Antibody variants against a Staphylococcaceae VRR-NUC domain-containing protein

The starting design is an antibody Fv that sits against helices and loops of a VRR-NUC domain-containing protein from Staphylococcaceae.

Target: MRENKIEQHLKNEIEKMNGMCLKFTSSIRGVPDRIILLPENRIYFVELKNEKGRLSKTQKYVHKQFKKLGVHVYVPYSKSEVDKFIDEVCKNGN

Starting design: VH: QVQLVQSGAEVKKPGSSVKVSCKASGGDFDKYNFHWVRQAPGQGLEWIGRILTLYDKTNYNQKFKGRATITADKSTSTAYMELSSLRSEDTAVYYCARLWGGRRYYSAYWGQGTLVTVSS VL: QIQLTQSPSSLSASVGDRVTITCSASSSVSYMYWYQQKPGKAPKAWIYYTSNLESGVPSRFSGSGSGTDYTLTISSLQPEDFATYYCQQLYSLPFTFGGGTKVEIK

Numbering is sequential along each chain. Antibody residues are marked VH or VL, and unmarked residues belong to the target. Every structure here, like every gain, loss or tie, is a computational estimate rather than a measurement.

VH Arg50 and VH Lys57 form salt bridges with target Glu15, and VH Lys31 forms one with Glu40. Several VH residues surround the loop at Asn18, while VL reaches His9, Lys16, Lys79 and Asp87. This design is the first running best.

What does VH D30S+N33Q do?

Result: The candidate is inferior by the score. In the running best, the VH Asp30 backbone hydrogen-bonds to Asn18, while VH Asn33 bonds to Asn18 and the Glu15 backbone and lies against Lys16. The longer glutamine may fit poorly, but the new pose is too uncertain to tell.

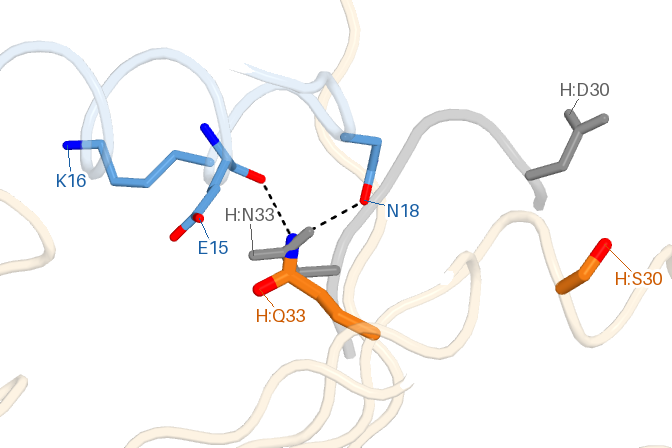
VH D30S+N33Q near Glu15, Lys16 and Asn18, with old side chains gray, new ones orange and target residues blue. Each close-up shows one of several predicted models, with close polar atoms joined by dashes; the text follows the consensus of the predictions, so the two can differ.

How does VH Y32K+G101S compare?

Result: The two designs are about level, and the running best stays. VH position 32 only grazes Asn18 with either residue, while VH Ser101 rests on Lys16, which glycine merely brushed. The pose shifts, trading contacts in ways that may cancel out.

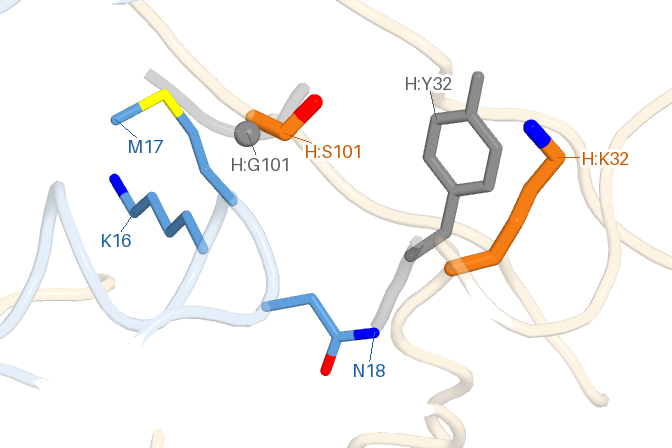
VH Y32K+G101S beside target Lys16, Met17 and Asn18.

What about VH K31Y+N33Q?

Result: By the score, this pair is far inferior. Tyrosine lacks the charge that pairs VH Lys31 with Glu40, a plausible cost, though the candidate cannot be placed reliably.

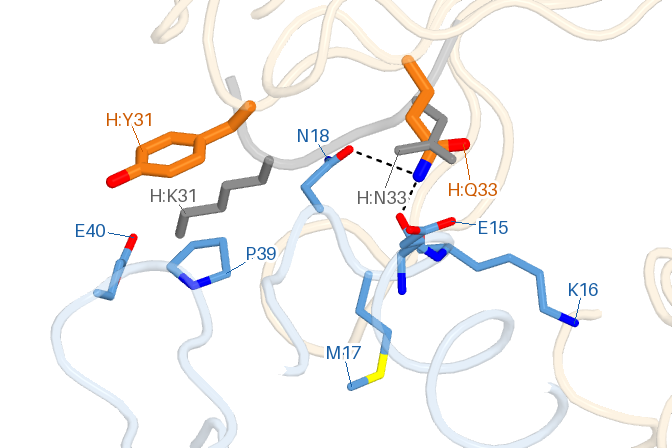
VH K31Y+N33Q with target Glu15, Asn18 and Glu40.

And VH K31F+N33Q?

Result: It too is far inferior to the running best, with no dependable pose. Phenylalanine cannot form the salt bridge either. All three VH N33Q candidates fall behind, but none isolates that mutation.

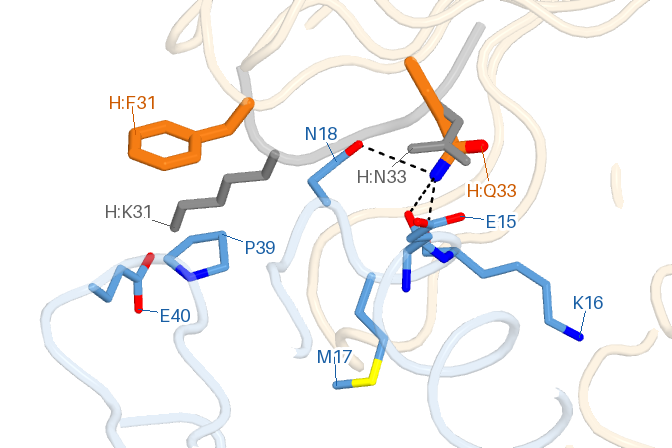
VH K31F+N33Q with target Glu15, Asn18 and Glu40.

What happens with VH Y55V in CDR-H2?

Result: The mutation leaves the design far inferior. VH Tyr55 lies against Met20 on a target strand, and a short, branched valine probably cannot cover the methionine as a ring does. Its own contacts are unresolved.

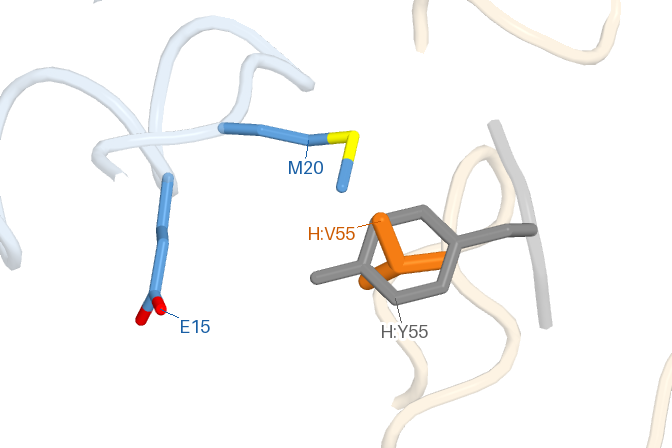
VH Y55V near target Glu15 and Met20.

How does VH D28T+Y105L fare?

Result: Superior by the score, it becomes the running best. Neither position touches the target steadily, before or after. The pose shifts, adding hydrogen bonds from VH Tyr55 to the Gly19 backbone and from VL Ser30 to His9, while VH Asn33 and VH Thr53 give up bonds to Asn18. The benefit seems indirect and cannot be assigned to either mutation.

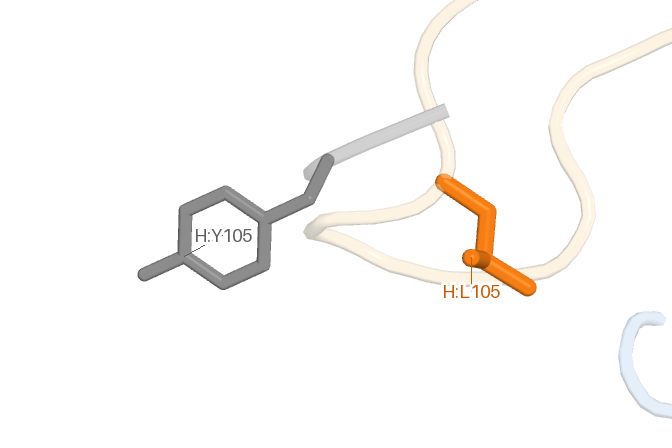
VH Y105L, with the old binder laid onto the new pose and no target residue near enough to draw.

With that pair in place, what does VH L54T do?

Result: This candidate is superior and is carried forward. VH Leu54 rested against Asn18 and Pro39. Threonine stays against Asn18 and hydrogen-bonds to both its side chain and its backbone, suggesting that a small hydroxyl-bearing residue suits this polar loop.

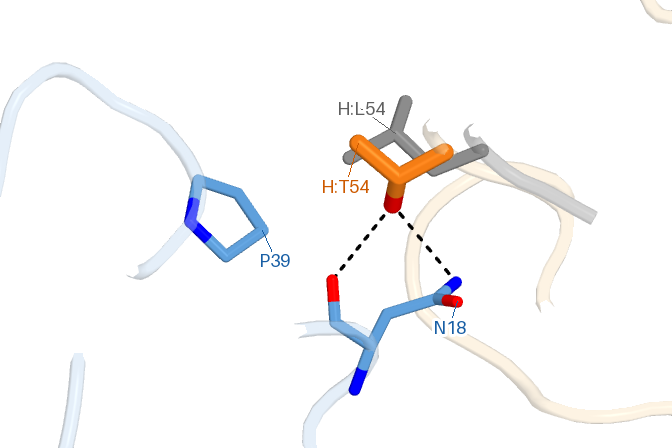
VH L54T beside target Asn18 and Pro39.

What comes of VH G102H in CDR-H3?

Result: The score rates it superior, making it the running best. Glycine scarcely reached Met17 and Ile86, whereas histidine packs against both and against Cys90. Its ring probably covers an underused hydrophobic patch. Nearby, VH Leu99 settles onto Lys16, VH Trp100 meets Met17, and VH Gly101 forms a backbone-to-backbone hydrogen bond with Lys16.

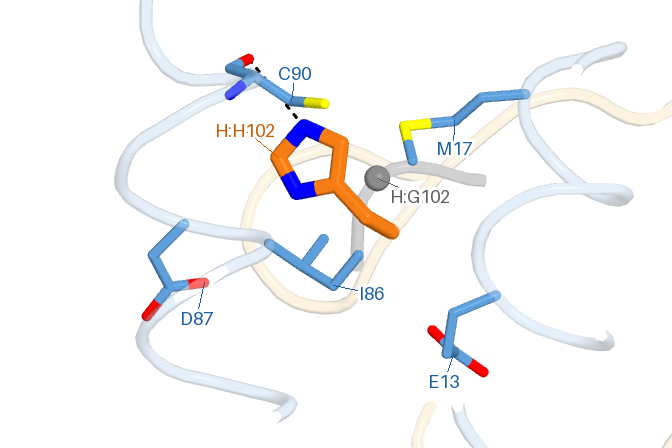
VH G102H with target Met17, Ile86 and Cys90.

How does the design respond to VH W100F + VL Y31F?

Result: It becomes far inferior. VH Trp100 lay on Met17, but phenylalanine only skims Lys16. VL Tyr31 touched His9, Lys79 and Asp83 and hydrogen-bonded to the last, while VL Phe31 holds no steady contact. The smaller ring, the missing hydroxyl or both could be responsible.

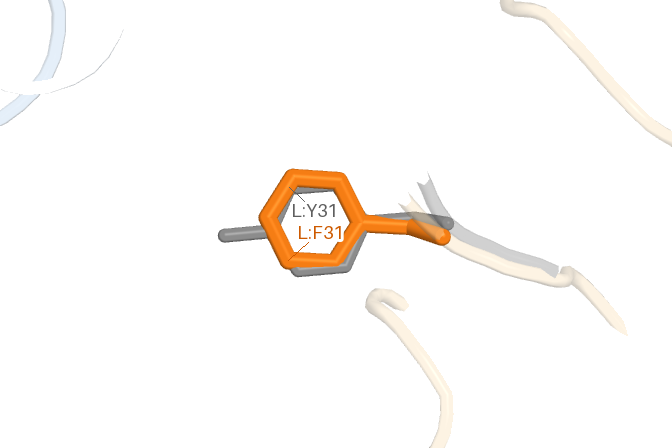
VL Y31F, with the old binder overlaid on the new pose and no target residue within drawing range.

Where does VH L105G rank?

Result: It roughly ties with the running best, so leucine stays. Neither residue has a lasting target contact. Some CDR-H3 contacts with Lys16 and Met17 disappear while backbone bonds to Asn18 appear, perhaps in compensation.

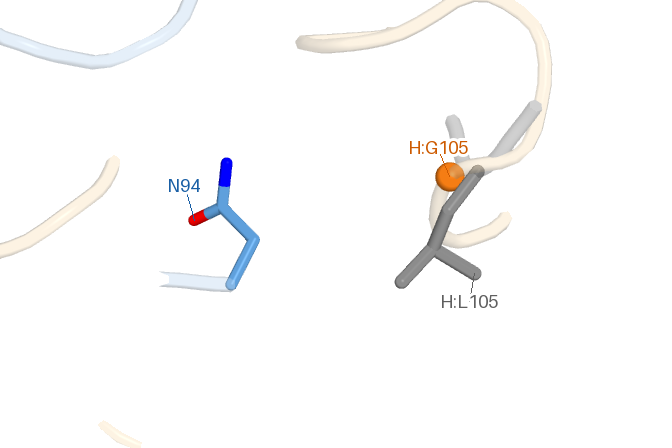
VH L105G with target Asn94.

What is the effect of VH L52Y?

Result: The candidate is far inferior by the score. VH Leu52 lies against Glu15, the residue held by VH Arg50 and VH Lys57. A bulky tyrosine may crowd this arrangement, although no trustworthy pose confirms that.

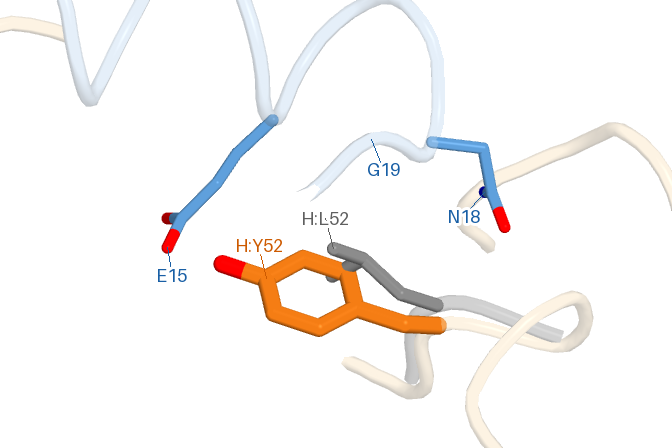
VH L52Y laid onto the earlier design's pose, near target Glu15, Asn18 and Gly19.

How about VH L99Q?

Result: Glutamine proves far inferior, and the antibody's placement becomes uncertain. VH Leu99 leans on Lys16, and a polar amide may be a poorer partner for that lysine's hydrocarbon stem.

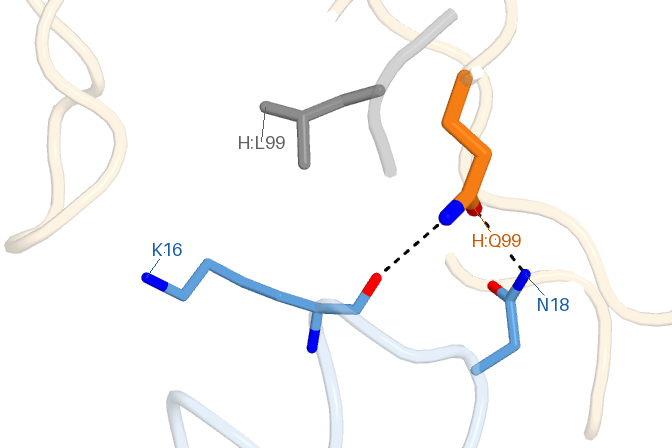
VH L99Q near target Lys16 and Asn18.

What does VL L90Y+Y91H do in CDR-L3?

Result: The pair ranks as far inferior. VL Tyr90 keeps leucine's contact with Lys16 and adds a backbone hydrogen bond to it. VL His91 retains a backbone bond to Asn12 but loses tyrosine's contacts with Gln8 and His9, and VH Thr54 loses its bonds to Asn18. These losses may outweigh the gains, though neither mutation is tested alone.

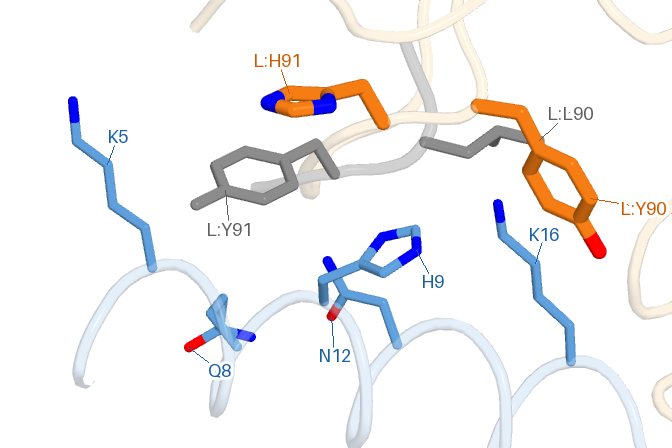
VL L90Y+Y91H with target Gln8, His9, Asn12 and Lys16.

How does VH K31S+H102P turn out?

Result: It is inferior by the score. Serine gives up the Glu40 salt bridge and only brushes Asn18. Proline keeps Met17 and Cys90 but exchanges Ile86 for Lys16, and VH residues 99 to 101 lose contacts. Lost charge or a reshaped loop could explain the drop.

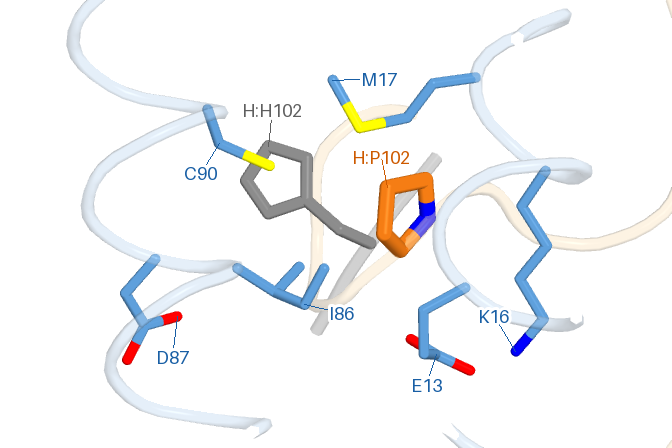
VH H102P with target Lys16, Met17, Ile86 and Cys90.

What follows from VH R104K?

Result: Though it keeps the charge, the candidate is far inferior. VH Arg104 lies against Asp87 and forms a salt bridge with it, whereas lysine finds no steady partner. The pose shifts and the Glu40 bridge goes too. Arginine's reach and broad guanidinium group appear to matter here.

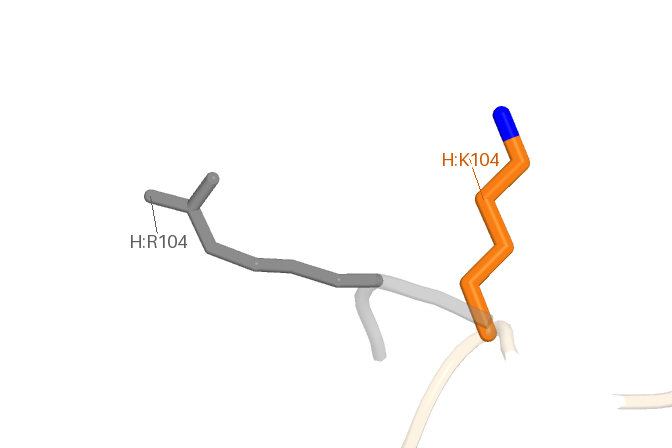
VH R104K, with the old binder set onto the new pose and no target residue close enough to show.

The overall best carries VH D28T+L54T+G102H+Y105L. It is far superior to the start by the score, and its predicted interface is moderately confident.

Final design: VH: QVQLVQSGAEVKKPGSSVKVSCKASGGTFDKYNFHWVRQAPGQGLEWIGRILTTYDKTNYNQKFKGRATITADKSTSTAYMELSSLRSEDTAVYYCARLWGHRRLYSAYWGQGTLVTVSS VL: QIQLTQSPSSLSASVGDRVTITCSASSSVSYMYWYQQKPGKAPKAWIYYTSNLESGVPSRFSGSGSGTDYTLTISSLQPEDFATYYCQQLYSLPFTFGGGTKVEIK

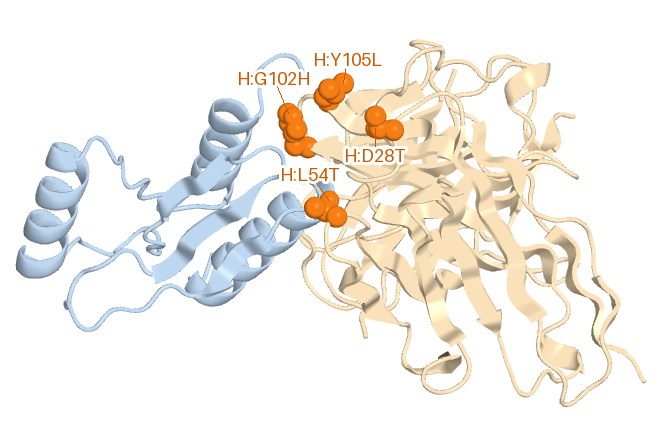
The whole final complex, with the target pale blue, the binder pale orange and side chains that differ from the start as orange spheres.

Against this target, the predictions favor positive side chains facing its acids: VH Arg50 and VH Lys57 at Glu15, VH Lys31 at Glu40, and VH Arg103 and VH Arg104 at Asp87. They favor a small hydrogen-bonding residue at VH 54 for Asn18, an aromatic at VH 55 for Met20, and histidine at VH 102 over Met17, Ile86 and Cys90. Leucines at VH 52 and VH 99 suit Glu15 and Lys16.

They disfavor tyrosine at VH 52, valine at VH 55, glutamine at VH 99 and lysine at VH 104. Less firmly, since the evidence comes from paired mutations, they favor keeping VH Asn33, VH Trp100, VL Tyr31 and VL Tyr91.